Residue replacements in a minibinder against a heavy-metal-associated domain

The target was a heavy-metal-associated domain-containing protein from Cyanophyceae.

Target sequence: MMNILQITVDGMSCRGCASKVEAIALDISGVIDCVVNFDKKHAVVRYNAETTTVERIQQTLQTAGYGVQLMVDA

Starting binder sequence: SSPAIAAKIKYLIERINIAANTDKVSDEELADLIDEAEDMADNPKGMSEAEQRTVRIILDTGHDIHEARLRAKNG

This is the structural model for those sequences.
Amino acid sequence: MMNILQITVDGMSCRGCASKVEAIALDISGVIDCVVNFDKKHAVVRYNAETTTVERIQQTLQTAGYGVQLMVDA
Amino acid sequence: SSPAIAAKIKYLIERINIAANTDKVSDEELADLIDEAEDMADNPKGMSEAEQRTVRIILDTGHDIHEARLRAKNG
């Protein structure tokens, strides 16, 4: 079951950091795609909800040193 | 990108996730959502590269849901 997660990502100092965030997300088992919008500090993550969770994705990025906030309902 | 484009992307993601996790999105609405995403992909004027890639993610996910629904009907 594929889901799409939207998050705000803080701590990206340059566009090269956006690629690092994407690479970190893609290394998480169950993450299929990741797109970072550096200018808006947004990331979109396509993931298999049977393999991983929003919490795991968030914690992984936070452990790597990025601020992460979920963009829910509004 | 414009606020209208950003709002439409957010809307499409929300409806696609509902379609993936529930049966509250009819086959007709799902087809309409896919059509809207295709229109955006075909007319990228005003979208950033990241937004264009996001629309592709929406399309791929919508097609996966559509295929899964077809298999459930035929199986």
């Amino acid at each position: 079951m594929m889901n799409i997660l939207q998050i705000t990502v803080d701590g990206m100092s340059c566009r090269g950091c956006a690629s690092k965030v994407e690479a970190i997300a893609l290394d998480i088992s169950g993450v299929i795609d990741c797109v970072v919008n550096f200018d808006k500090k947004h990331a979109v993550v396509r993931y298999n909800a049977e393999t991983t969770t929003v919490e795991r994705i968030q914690q992984t990025l936070q452990t790597a040193g990025y601020g992460v906030q979920l963009m829910v309902d509004a | 990108s414009s606020p209208a484009i950003a709002a439409k992307i957010k809307y499409l993601i929300e409806r696609i996730n509902i379609a993936a996790n529930t049966d509250k999105v009819s086959d007709e609405e799902l087809a309409d959502l896919i059509d809207e995403a295709e229109d955006m992909a075909d007319n990228p004027k005003g979208m950033s590269e990241a937004e264009q890639r996001t629309v592709r993610i929406i399309l791929d996910t919508g097609h996966d849901i559509h295929e899964a629904r077809l298999r459930a009907k035929n199986g």

All structures and effects on binding described here were computed, not measured.

The first candidate carried A6E, in helix 1 of the binder, and outperformed the starting design in silico. A6 had made no lasting contact with the target, whereas the longer, negatively charged glutamate formed a salt bridge with target K40, the likely source of the gain. This candidate became the template, the design on which further replacements were made.

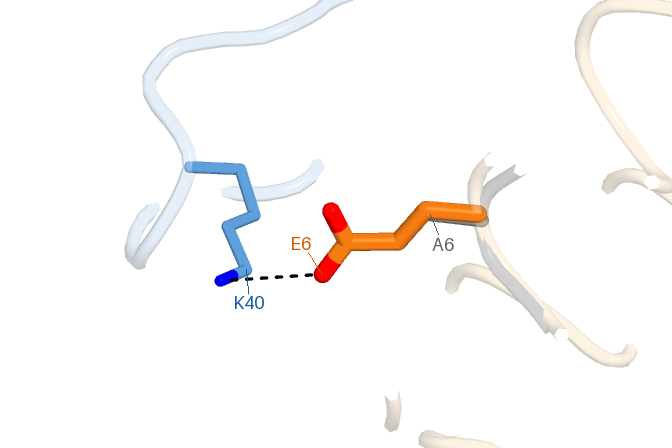
A6E beside target K40, with the old side chain in gray, the new one in orange and the target in blue. Here and below, any dashes link polar atoms that lie close in one sampled model; some don't hold up in repeat predictions, and the text doesn't count them.

The pair I58V/T61Y, in helix 3, was computed to be strongly unfavorable. Binder position 58 only grazed target I4 with either side chain. T61 had rested against target M2 and I4 and hydrogen-bonded to target R46. Tyrosine gave up that bond while adding hydrogen bonds to target M2 and N3. The lost bond or the ring's bulk may have been costly, though this candidate alone could not separate the two replacements.

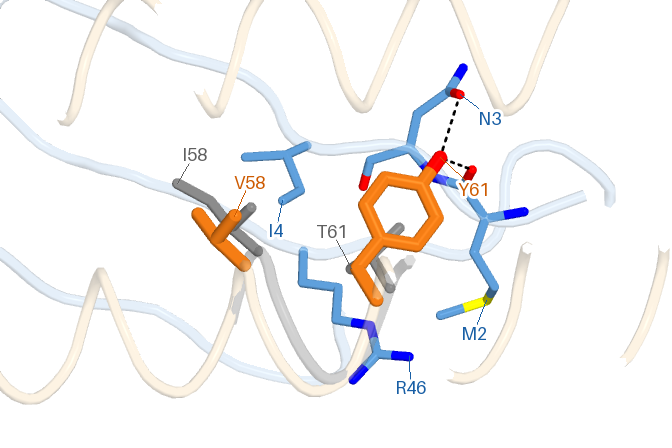
I58V/T61Y with target M2, N3, I4 and R46.

A50L/I57Y enlarged two side chains of helix 3 and underperformed the template by a wide margin in silico. A50 had touched target N37, and leucine extended to V35, V36, H42 and V44 as well. Y57 exchanged the isoleucine's contact with target I4 for one with V44. Elsewhere, binder R53 lost its salt bridge to target E22 and its hydrogen bond to the backbone of target C34, suggesting that the added bulk disturbed the seating of the helix.

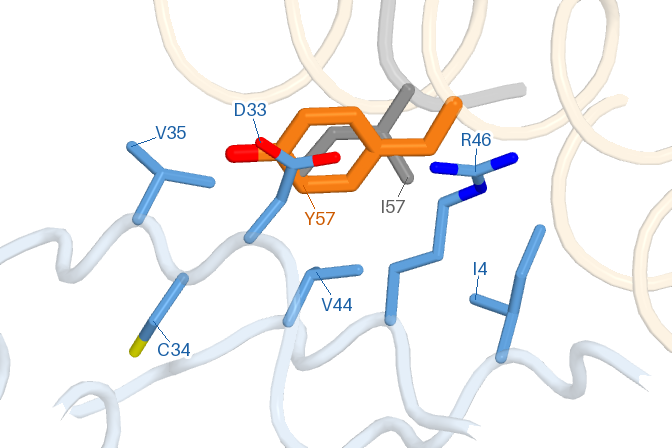
I57Y among target I4, D33, C34, V35, V44 and R46.

T54V, also in helix 3, was computed to be neutral. Threonine had lain against target V44, and the similarly shaped valine touched both V44 and V35. The hydroxyl appeared dispensable, but a methyl in its place offered no advantage, so T54 stayed.

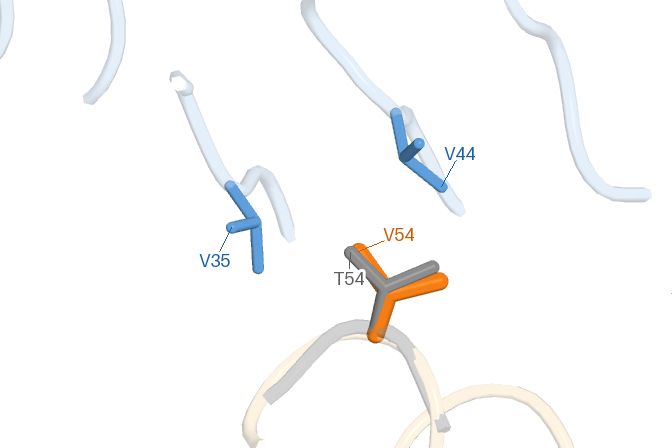
T54V with target V35 and V44.

Reversing a charge further along helix 3 with D64R was computed to be favorable. D64 had formed a salt bridge with target R46. Arginine instead lay against target M2 and brought its own positive charge near R46, while binder I57 lost contact with target V35. Trading attraction for repulsion would ordinarily hurt, so the contacts did not readily explain the gain. D64R joined A6E in the template.

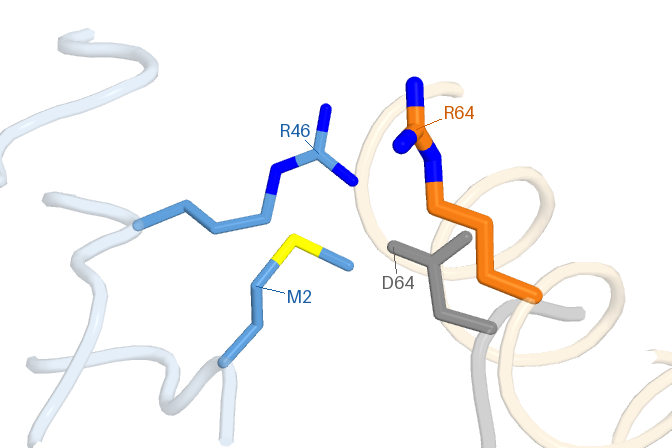
D64R with target M2 and R46.

The K10S candidate performed on a par with the new template in silico and was set aside. The lysine, in helix 1, had only brushed target Q6, V72 and D73, and serine made a hydrogen bond to Q6. Such a bond may gain little when both partners could otherwise bond to water.

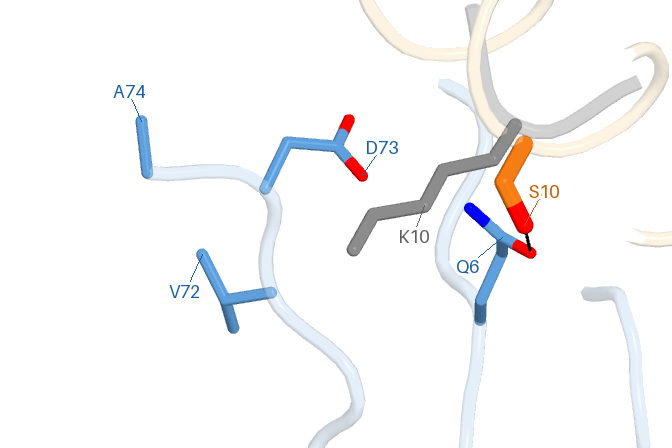
K10S near target Q6, V72, D73 and A74.

A50R was computed to be highly unfavorable. Arginine kept the alanine's contact with target N37 and added V35, but it also placed a positive charge close to target R15. Repulsion was one plausible cause. Since the earlier candidate containing L50 had also fared poorly, limited room at this position was another.

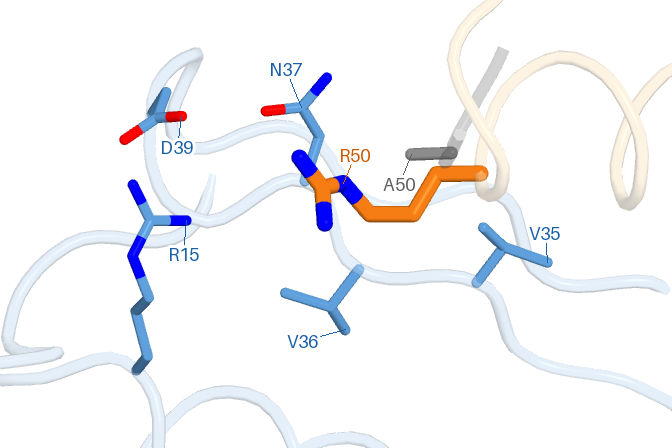
A50R with target R15, V35, V36, N37 and D39.

With A20Q/S48A, in helix 1 and a loop respectively, the binder outperformed the template in silico. A20 had touched only target M1, whereas glutamine also reached M2 and hydrogen-bonded to its backbone. Binder position 48 remained at the fringe of target N37, and binder E14 now sat near the like charge of target D73. The new backbone bond offered a plausible explanation, but neither replacement was tested alone. Both were carried into the template.

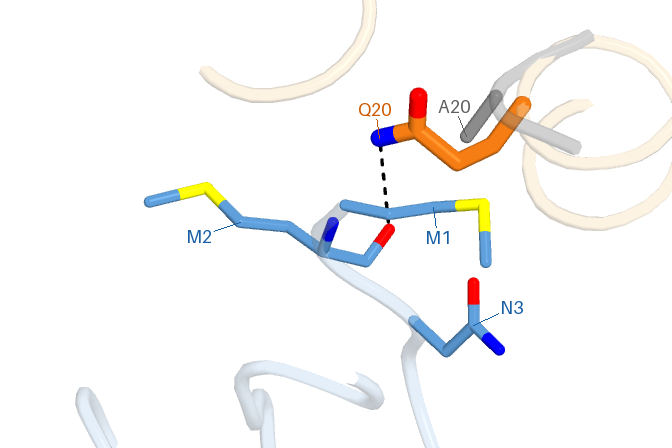
A20Q beside target M1, M2 and N3.

N17D, in helix 1, underperformed severely in silico. N17 had nestled against target I4 and hydrogen-bonded to its backbone, while aspartate made only glancing contact with target N3 and I4. The two side chains are nearly the same size, but a carboxylate cannot donate a hydrogen bond as an amide can, which probably accounted for the loss.

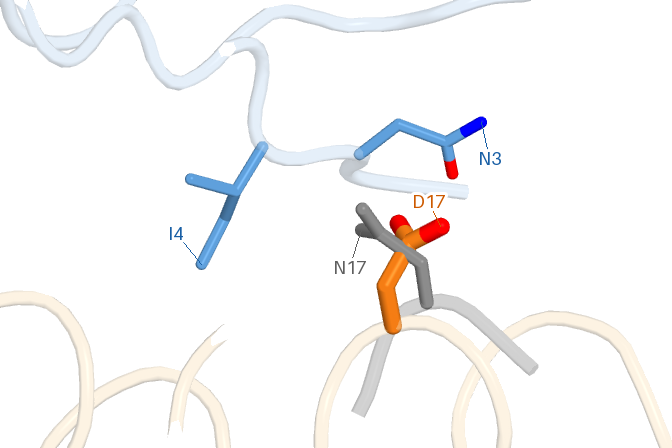
N17D with target N3 and I4.

Exchanging one basic residue for another, R64K made no appreciable computed difference, and arginine was retained. Lysine remained close to target R46 but no longer lay against target M2. That contact was therefore unlikely to be the main reason for the earlier gain from D64R, which may have had more to do with charge.

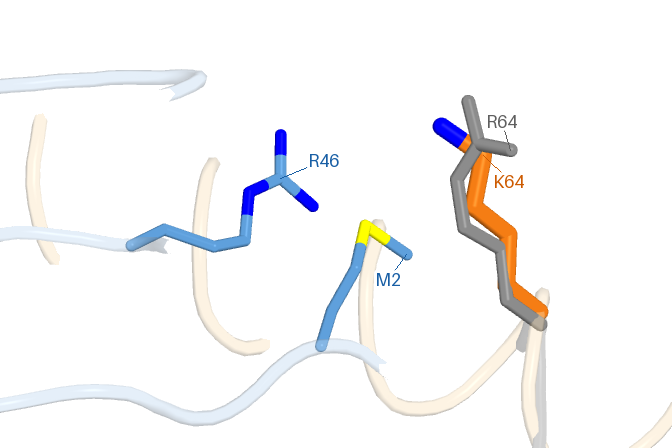
R64K with target M2 and R46.

E6P/I57Q was computed to be very unfavorable, and no reliable bound arrangement emerged. In the template, E6 paired with target K40, and I57 sat against target I4, D33 and R46. Proline removes the charge and can distort a helix, while glutamine puts a polar group where a hydrophobic one had fitted. Either or both could have been responsible.

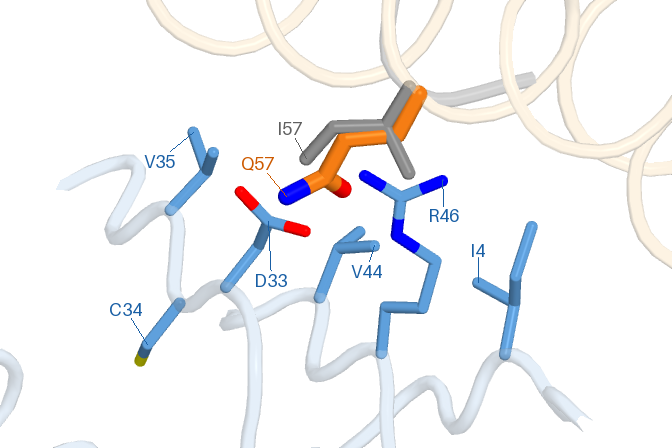
I57Q, superimposed on the template's pose, with target I4, D33, C34, V35, V44 and R46.

K10F roughly matched the template in silico and was not adopted. In this template, K10 formed a salt bridge with target D73. Phenylalanine traded it for a broader contact across target Q6, M71, V72 and D73. With lysine, serine and phenylalanine all faring similarly, binder position 10 appeared permissive.

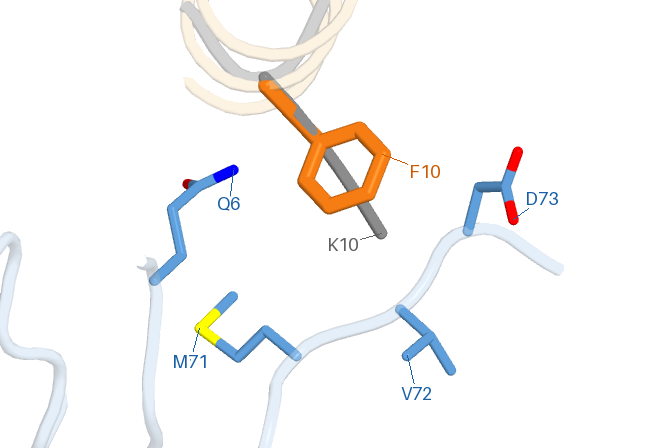
K10F with target Q6, M71, V72 and D73.

Tested by itself, I58V was computed to be neutral, and I58 remained. Both side chains merely skimmed target I4. Although the template had changed in the meantime, this result pointed to T61Y as the probable cause of the large loss with I58V/T61Y.

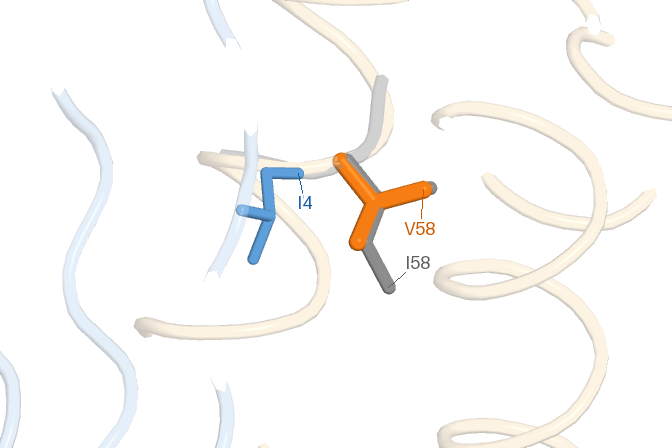
I58V beside target I4.

The Q20Y candidate underperformed the template in silico. Tyrosine preserved the contacts with target M1 and M2 but lacked the hydrogen bond to the M2 backbone. Alanine had lacked it too, which supported the inference that glutamine was useful for its amide rather than simply for its size.

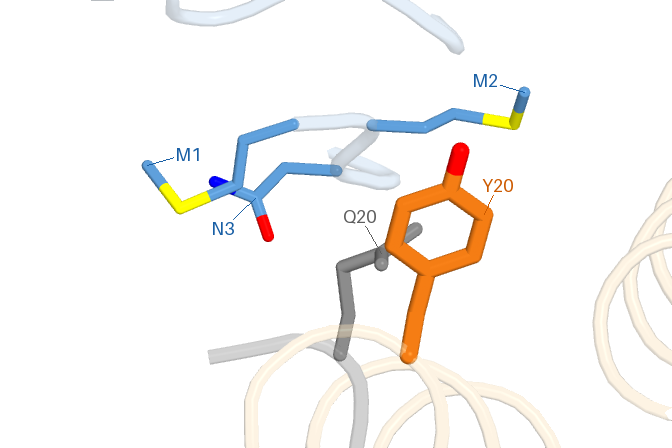
Q20Y with target M1, M2 and N3.

I13L, an exchange of isomers in helix 1, was computed to be markedly unfavorable. Leucine kept the isoleucine's contacts with target I4 and Q6 and also reached V44. However, binder T54 lost its own contact with V44, and binder Q20 parted from target M1. Moving the branch point of the side chain may have shifted the fit of both helices, even though hydrophobicity hardly changed.

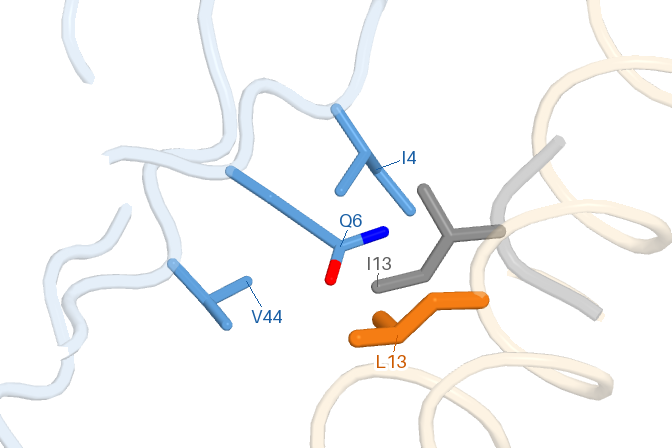
I13L among target I4, Q6 and V44.

The combination N17S/D60E greatly underperformed in silico. Serine, shorter than asparagine, lost the hydrogen bond to the backbone of target I4 and scarcely reached that residue. In helix 3, E60 kept the salt bridge that D60 made with target R46 but approached the negative charge of target D33, and binder R64 lost contact with target M2. The missing backbone bond echoed N17D, although repulsion at E60 could also have contributed.

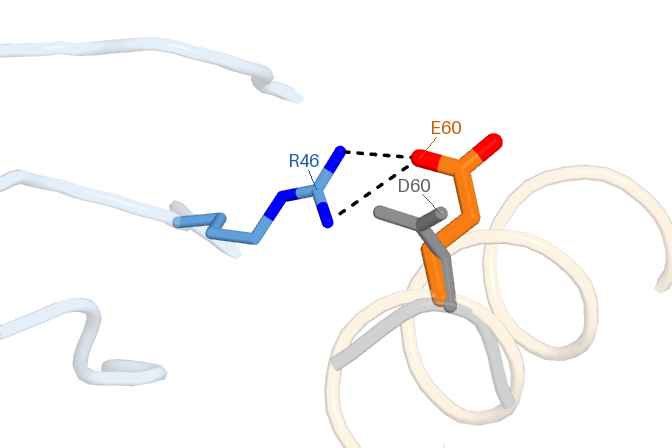
D60E beside target R46.

Placing two glutamates in helix 3 with I57E/R64E was computed to be strongly unfavorable, and the binder could not be positioned on the target with confidence. I57 had lain against target I4, D33 and R46, so a carboxylate there would probably be partly buried next to the acidic D33. R64E also restored a negative charge where positive ones had done better. The share of each replacement remained unknown.

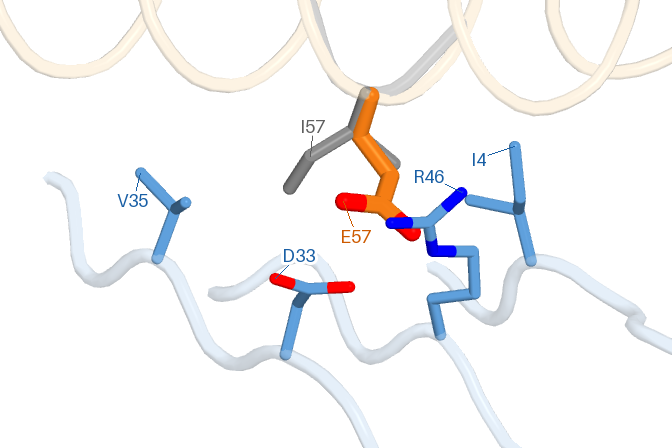
I57E, superimposed on the template's pose, with target I4, D33, V35 and R46.

E14Q, in helix 1, left performance essentially unchanged in silico and was not kept. Glutamine removed the like-charge pairing with target D73 and made only faint contact there, while binder R53 lost its hydrogen bond to the backbone of target C34. Either the repulsion had been mild or the two effects offset each other.

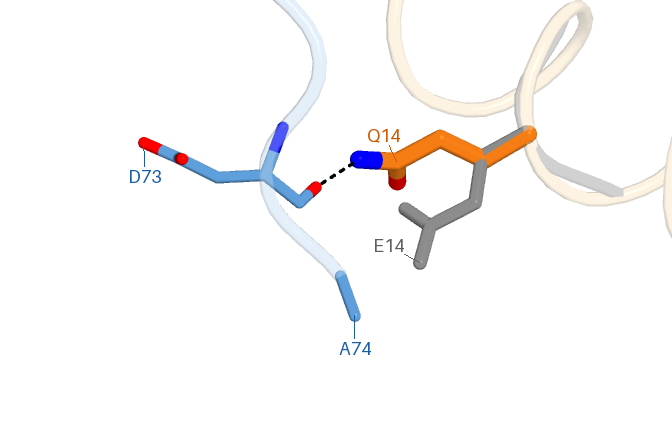
E14Q with target D73 and A74.

Shortening an acidic side chain with E6D was computed to be neutral, so glutamate stayed. Aspartate still formed the salt bridge with target K40, suggesting that charge mattered more than reach at this position.

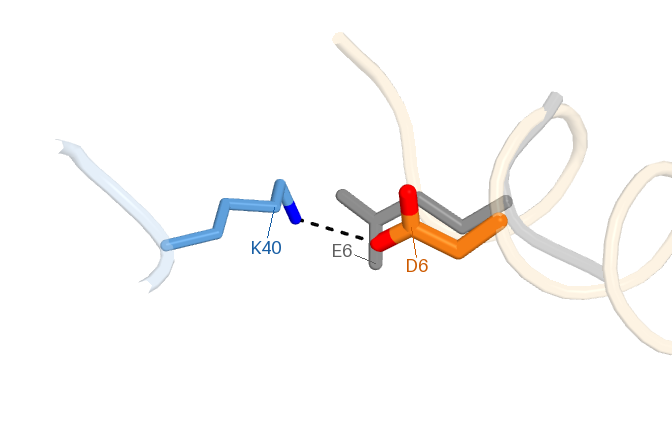
E6D beside target K40.

The best design overall was the template carrying A6E/A20Q/S48A/D64R. It far outperformed the starting design in silico, and its interface was predicted with confidence.

Final binder sequence: SSPAIEAKIKYLIERINIAQNTDKVSDEELADLIDEAEDMADNPKGMAEAEQRTVRIILDTGHRIHEARLRAKNG

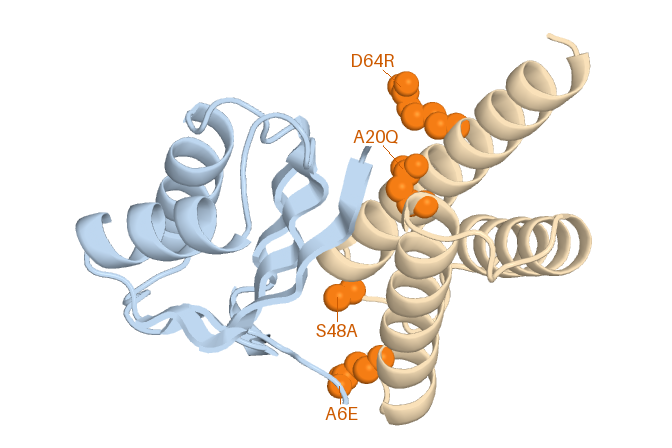
The final complex, with the target in pale blue, the binder in pale orange and the side chains of A6E/A20Q/S48A/D64R as orange spheres.

Taken together, the predictions favored a binder that laid helices 1 and 3 across the target's strands, with closely fitted, branched side chains around target I4 and V44. Isoleucine suited binder positions 13 and 57, threonine or valine suited position 54, and threonine at 61 both touched target I4 and hydrogen-bonded to R46. Alongside this patch, the predictions favored amides that bonded to the target's backbone, binder N17 to I4 and binder Q20 to M2. Around it, they favored an acid at binder position 6 facing target K40 and a basic residue at 64, while binder R53 and D60 paired with target E22 and R46. Binder positions 10, 14 and 58 tolerated the replacements tried.

The predictions argued against leucine at binder position 13, giving up the amide at 17 or 20, and arginine at 50, where the small alanine did best. Less directly, because the evidence came from paired replacements, they also disfavored leucine at 50, tyrosine at 57 or 61, and polar or acidic side chains at 57.